# A minibinder against a DUF3781 protein from Solobacterium

The surface covered by the binder had two neighbouring parts: a patch of aromatic and aliphatic side chains on the target's strands, and a helix and loop rich in positive charge. The target was a DUF3781 domain-containing protein from Solobacterium, of which the sequence here may be one domain. All structures and binding effects were model predictions, and experiments might show otherwise.

Target sequence: MNTTPEGLIRIKESLNSDIEDVVEYCKNKIRDKNCKISREGKNWICITDDIKIIVNACGYTIIAAKKLQKQ

Starting minibinder, 77 residues: MSAKDFAKELRERAKNLPPKHRKAAFILADKVENTKLPSESPGEIMFHSLSAFQKLFPDASDDEKSSIKNLIMDIAS

This is the structural model for those sequences.
Amino acid sequence: MNTTPEGLIRIKESLNSDIEDVVEYCKNKIRDKNCKISREGKNWICITDDIKIIVNACGYTIIAAKKLQKQ
Amino acid sequence: MSAKDFAKELRERAKNLPPKHRKAAFILADKVENTKLPSESPGEIMFHSLSAFQKLFPDASDDEKSSIKNLIMDIAS
Repeated sequence: MNTTPEGLIRIKESLNSDIEDVVEYCKNKIRDKNCKISREGKNWICITDDIKIIVNACGYTIIAAKKLQKQ
Repeated sequence: MSAKDFAKELRERAKNLPPKHRKAAFILADKVENTKLPSESPGEIMFHSLSAFQKLFPDASDDEKSSIKNLIMDIAS
């Protein structure tokens, strides 16, 4: 699982520019007991308590990670 | 990594789990091994295995979720 230079910038802007390793940060969120995954078209959608992560299923690239509002 | 190789490694590492979590890991390994995946990439195996675990054990405890998900992601890394 990886990301693009553009994905890196987008994720840091959406979450926190202080994140050193975006891929490892996202992997840690995905392994969290509260993360639920689903498939939507060509993407895997990972919903945690506080963020949504979108991973393309063709190359397993993280394309977005963004904050969620609590319901 | 093939689904067969992933399942073999999952079974081996599961031997170090408490018996309750071990049973879930063996059931998951059998499910993954018998699934034809579109590719043998680490990401493909990881997400399909996580998805299968969710479907097989929707009522798993927090400890079981952490244990099994950590194994899946460590093997697929």

The binder's helix 3 lay across the strands, meeting target I37, W44, C46, V55 and Y60. Its helix 4 faced target K27, I30 and R31 and the loop from D32 to C35. Each design was made from the best one so far, called the reference, and compared with it. All mutations were in the binder.

## Helix 3 and the target's strands

The first design combined F47L and L50V. Binder F47 had rested against target M1, W44, C46, V55 and Y60, and L50 against target I37. The variant's predicted affinity sank below that of the starting design. The binder took a different pose, with L47 against target M1, K27, I30, R31 and Y60, and V50 against Y60. The smaller side chains probably filled the hydrophobic patch too poorly to hold the helix in place.

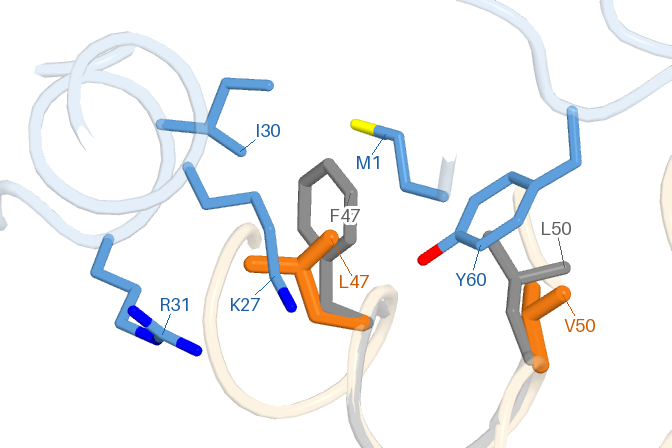
F47L and L50V near target M1, K27, I30, R31 and Y60, with the old binder laid onto the new pose, old side chains in gray, new ones in orange and target residues in blue. Dashes in these pictures mark polar contacts in a single prediction; only those that persist from model to model count as bonds in the text.

Next came S51M with K69M. Binder S51 had touched target I37 and W44, while K69 lay against target R31 and hydrogen-bonded to the backbone of I30, D32 and C35. The reference was predicted to remain the better binder. M51 added contact with target S38, binder E44 gained a salt bridge to target R39, and binder Q54 bonded to the backbone of target C35, but M69 only grazed the loop. Methionine cannot donate hydrogen bonds as lysine's amino group does, and that loss may have outweighed the gains.

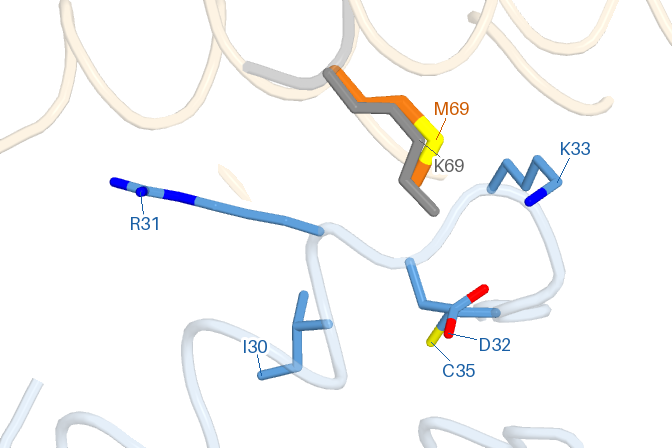
K69M beside target I30, R31, D32, K33 and C35.

E44P and S51D changed a glutamate that had touched and hydrogen-bonded to target Y60, and the serine beside target I37 and W44. The predicted consequence was strengthened binding, and this design became the reference. P44 lay against Y60 without a hydrogen bond, and D51 touched only W44. Binder K69 lost its bond to target I30, and binder K65 came near the like charge of target K36, so the contacts did not explain the gain. Proline can suit the first turn of a helix, and aspartate might suit a basic surface, but neither mutation was tested alone.

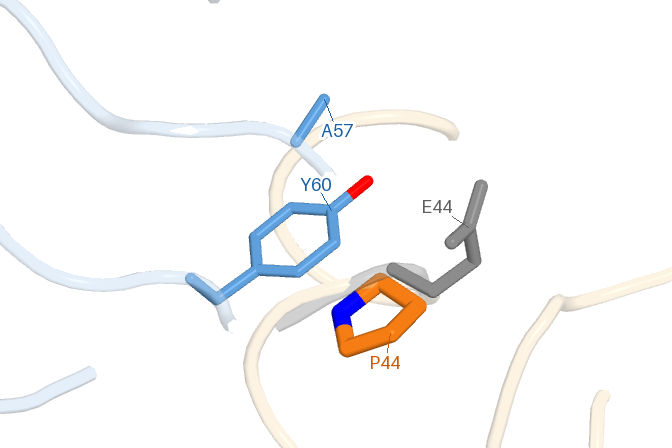
E44P beside target A57 and Y60.

H48D and D51H replaced two binder residues that both leaned on target W44. As a result, computed affinity decreased. D48 scarcely reached W44, whereas H51 touched both it and target I37. Binder F47 gained contact with target I30, K69 recovered its bond there, and K65 no longer sat close to target K36. Poorer cover of the tryptophan from position 48, or loss of the aspartate at 51, may have cost more than these changes returned.

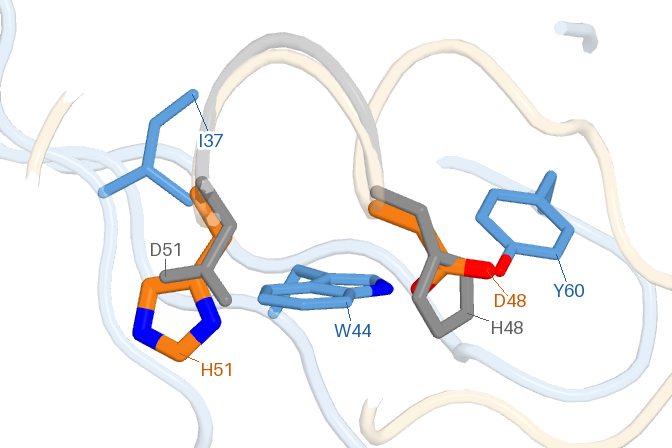
H48D and D51H with target I37, W44 and Y60.

P44E and D51A put glutamate back in place of the proline against target Y60, and shortened the aspartate against target W44. The binder ended up binding worse in the prediction. E44 regained the hydrogen bond to Y60, A51 touched target I37 and W44, and binder Q54 settled against target K36. This suggested that proline, aspartate or both supplied something more useful than the restored contacts.

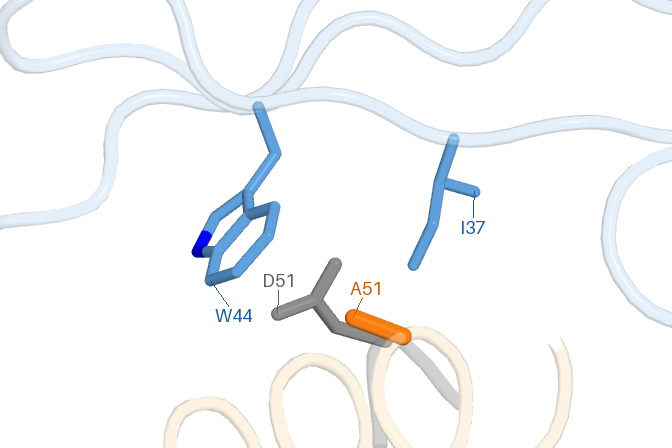
D51A beside target I37 and W44.

H48Y and M73V involved both helices. Binder H48 had touched target W44, and M73 had stretched across target K27, I30 and R31. Following these mutations, modelled binding was enhanced, and both were carried forward in the new reference. Y48 stayed against W44, V73 kept K27 and R31 but left I30, and binder S77 gained a hydrogen bond to K27. The larger ring may have covered the tryptophan better, or the shorter valine may have let the end of the binder approach the target; their shares could not be separated.

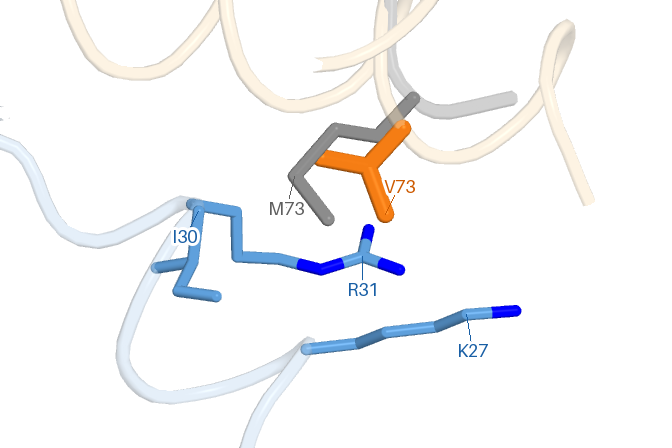
M73V beside target K27, I30 and R31.

## Helix 4 beside target R31 and K33

K69R was paired with V73T. Binder K69 had lain along target R31 while bonding to the backbone of D32 and C35, and V73 had touched target K27 and R31. Predicted affinity fell far below that of the reference. R69 bonded to the backbone of target I30, R31, D32 and C35, and T73 touched and bonded to R31, but binder N70 and S77 lost their bonds to R31 and K27, respectively. The new polar groups may have disrupted a better arrangement, and each would also have had to shed water to bind.

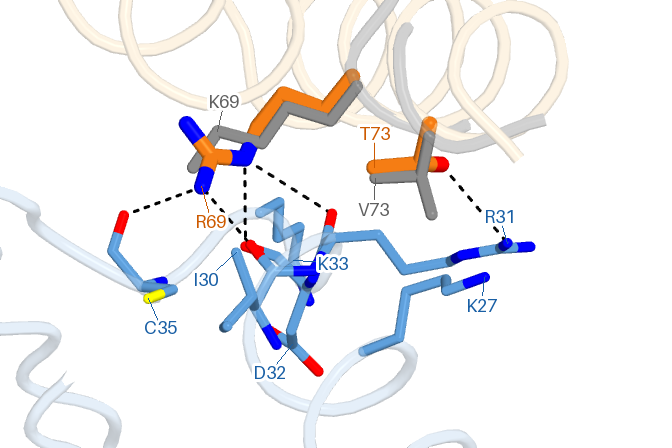
K69R and V73T with target K27, I30, R31, D32, K33 and C35.

D62V and N70Q altered an aspartate resting on target K33 and an asparagine hydrogen-bonded to target R31. The reference was expected to be the better binder by a wide margin. V62 still touched K33, but Q70 found no lasting partner, and binder V73 and S77 both lost hold of target K27. Removing a negative charge beside a lysine was one plausible cost, and glutamine's extra length may have misplaced its amide.

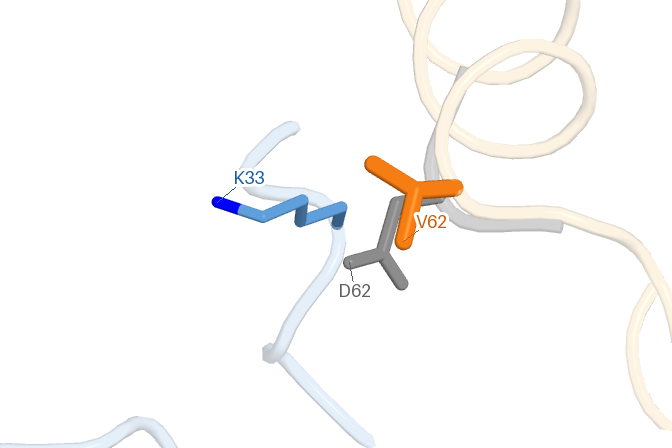
D62V beside target K33.

## Around target W44 and Y60

P44H and D51F placed aromatic rings where proline had met target Y60 and aspartate had met target W44. The computed consequence was greatly weakened binding. H44 touched and hydrogen-bonded to Y60, F51 lay on W44, and binder F47 added target I30 and I37. Binder Y48, however, lost W44, which suggested that a bulky residue at 51 competed with it for the tryptophan.

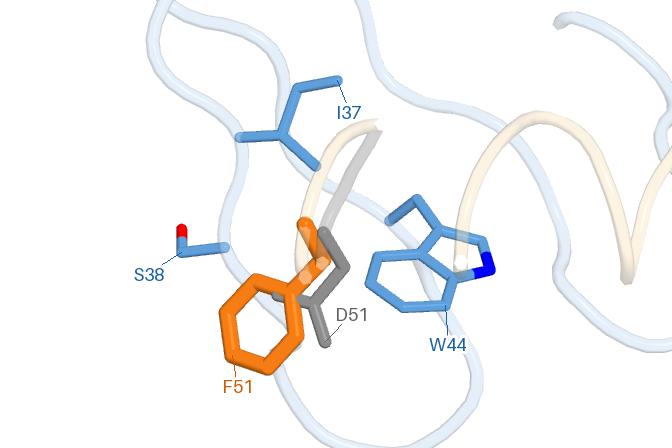
D51F near target I37, S38 and W44.

Another design joined P44E to F47M. The proline had touched target Y60, and the phenylalanine target M1, W44, C46, V55 and Y60. As a result, predicted affinity decreased sharply. The pose shifted: E44 formed a salt bridge with target R31, and M47 met target M1, K27, I30 and R31 while its backbone bonded to Y60. Binder K69 and N70 lost R31, and V73 lost K27. Without the ring to seat it, helix 3 may have slid toward surface that helix 4 had occupied.

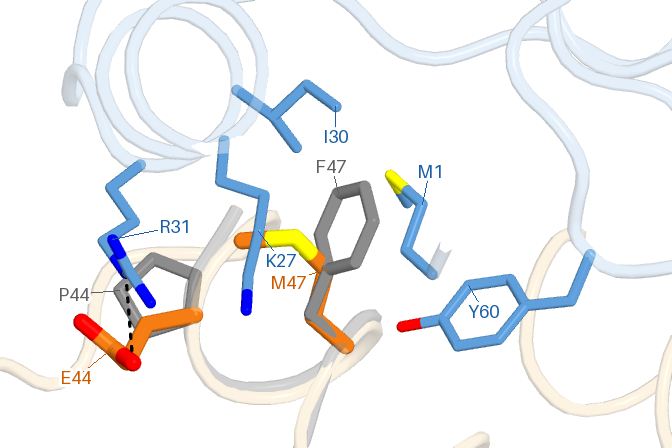
P44E and F47M near target M1, K27, I30, R31 and Y60, with the old binder laid onto the new pose.

F47M then appeared with S66E. Binder F47 had sat in the hydrophobic patch, while S66 had only brushed target K33. The binder was predicted to end up binding far worse. M47 touched target M1, I37, W44 and Y60 but missed C46 and V55, and binder Y48 lost W44. Since E66 remained as marginal as the serine, exchanging a rigid, flat ring for a flexible chain seemed the likelier cause.

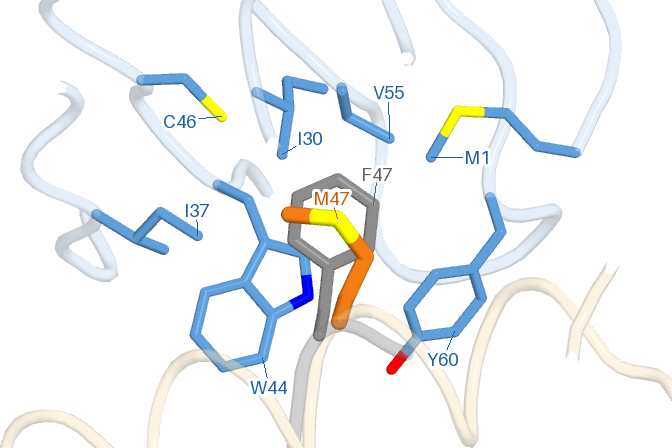
F47M among target M1, I30, I37, W44, C46, V55 and Y60.

Y48W and D51W enlarged the tyrosine and aspartate that rested on target W44. Following these mutations, modelled binding was much reduced. Binder W51 touched the target's tryptophan, but W48 hardly did. Binder F47 gained target I30, and V73 lost target K27. There was probably too little room to seat both large rings against the same side chain.

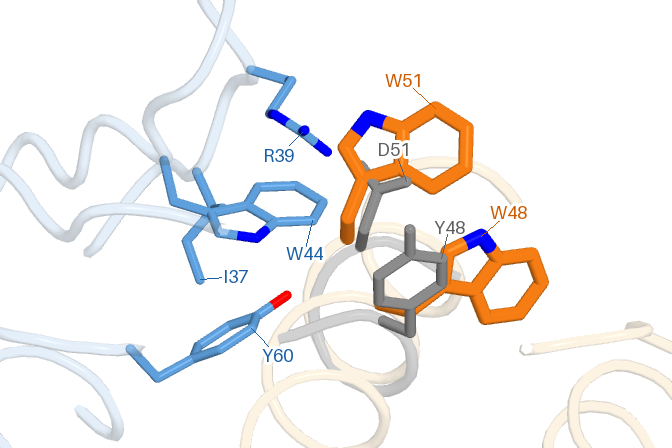
Y48W and D51W with target I37, R39, W44 and Y60.

## The edges at the target's loop and Y60

S66K and K69V changed the serine that skimmed target K33 and the lysine that touched target R31 and bonded to the backbone of D32 and C35. The variant's expected affinity dropped below that of the reference. K66 had no steady partner, and V69 kept only the contact with R31. Binder D62 gained a salt bridge to K33 as binder K65 lost contact with it. As with methionine at 69, the missing bonds to the target's backbone offered a likely explanation.

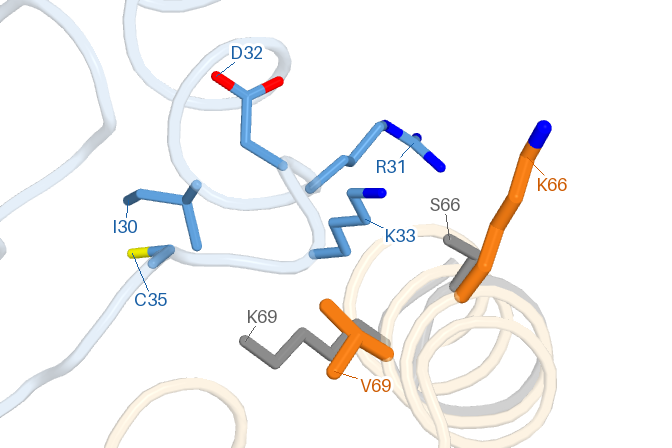
S66K and K69V near target I30, R31, D32, K33 and C35.

P44T and D62L replaced the proline against target Y60 and the aspartate against target K33. The reference was predicted to be much the better binder. The variant could not be placed reliably on the target, so no new contacts could be read. Losing proline's rigidity, the negative charge near K33 or both may have been responsible.

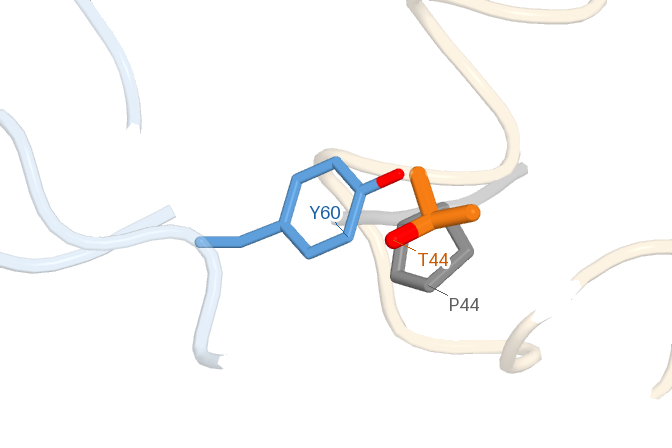
P44T beside target Y60, with the variant laid onto the reference's pose.

P44M came with N70D. Binder P44 had touched target Y60, and N70 had hydrogen-bonded to target R31. The predicted consequence was severely weakened binding. M44 still touched Y60, D70 made a salt bridge with R31, and binder L50 lost target I37. These modest changes did not readily explain so large a drop, though the loss of proline may have altered how helix 3 sat.

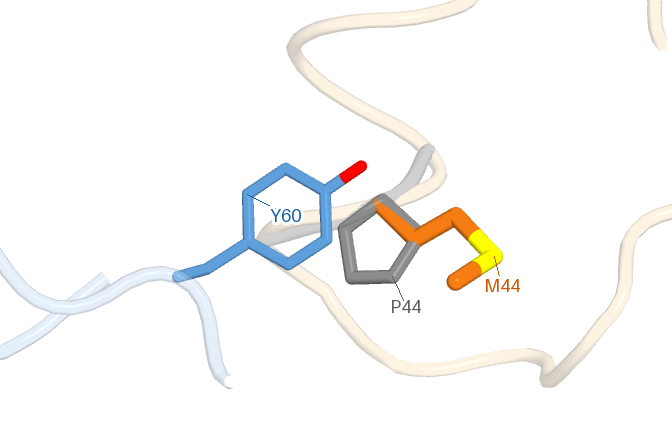
P44M beside target Y60.

## The hydrophobic patch facing binder position 47

G43L and F47M changed a glycine that had barely reached target M1 and Y60, and the phenylalanine against target M1, W44, C46, V55 and Y60. As a result, computed affinity decreased steeply. In a shifted pose, L43 met target M1, K27 and R31, and M47 met target I30, I37, W44, V55 and Y60. Binder P38 reached Y60, and binder M46 reached I30 and R31. Meanwhile binder Q54 lost its bond to the backbone of I37, and D62 and K65 left target K33. The added bulk may have levered the binder away from the loop.

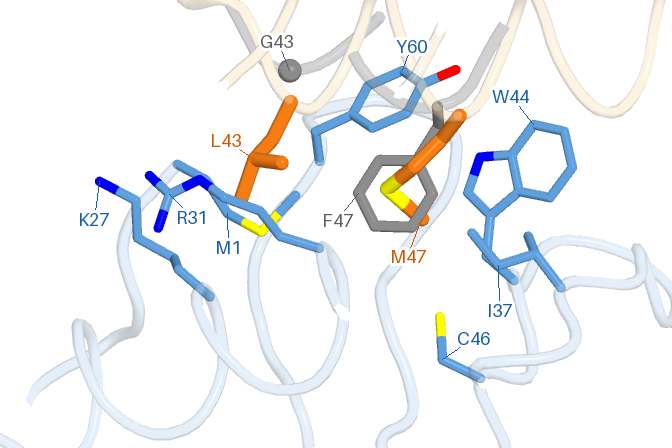
G43L and F47M with target M1, K27, R31, I37, W44, C46 and Y60.

F47E and D74A replaced the ring in that same patch and an aspartate that had formed a salt bridge with target R31. The binder ended up binding far worse in the prediction, and no dependable pose emerged. Burying a carboxylate among hydrophobic side chains is usually costly, and removing a partner of R31 may have added to the penalty.

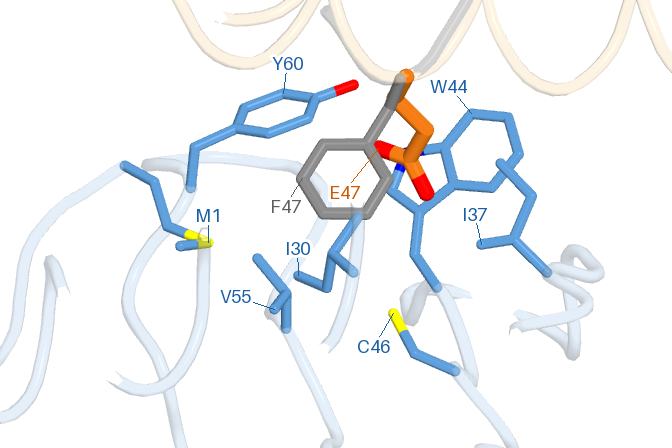
F47E among target M1, I30, I37, W44, C46, V55 and Y60, with the variant laid onto the reference's pose.

## The whole interface

The best design overall was the sixth, which carried E44P, H48Y, S51D and M73V. It was predicted to bind far better than the start, and its interface was modelled with confidence.

Final sequence: MSAKDFAKELRERAKNLPPKHRKAAFILADKVENTKLPSESPGPIMFYSLDAFQKLFPDASDDEKSSIKNLIVDIAS

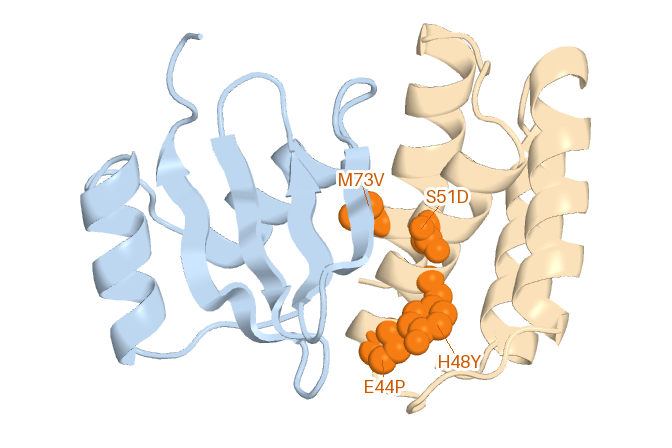
The final complex, with the target in pale blue, the binder in pale orange and the side chains that differ from the start as orange spheres.

Because mutations came in pairs, preferences at single positions remained inferences. On the binder's helix 3, the predictions favored phenylalanine at 47 in the target's hydrophobic patch, proline at 44 against target Y60, and tyrosine at 48 with a small, acidic aspartate at 51 against target W44. Binder L50 covered target I37, and Q54 bonded to its backbone.

On helix 4, they favored lysine at 69 to bond to the backbone of the target's loop, and a compact, nonpolar valine at 73. Polar and acidic side chains met the target's positive charges: binder N70 and D74 at R31, D62 at K33 and, just past the helix, S77 at K27.

The predictions went against designs that replaced binder F47 or K69, exchanged P44, put bulky residues at 51 or made 62 hydrophobic. Several of those designs gained a hydrogen bond or salt bridge, so the predictions appeared to favor keeping both helices seated over adding any single contact.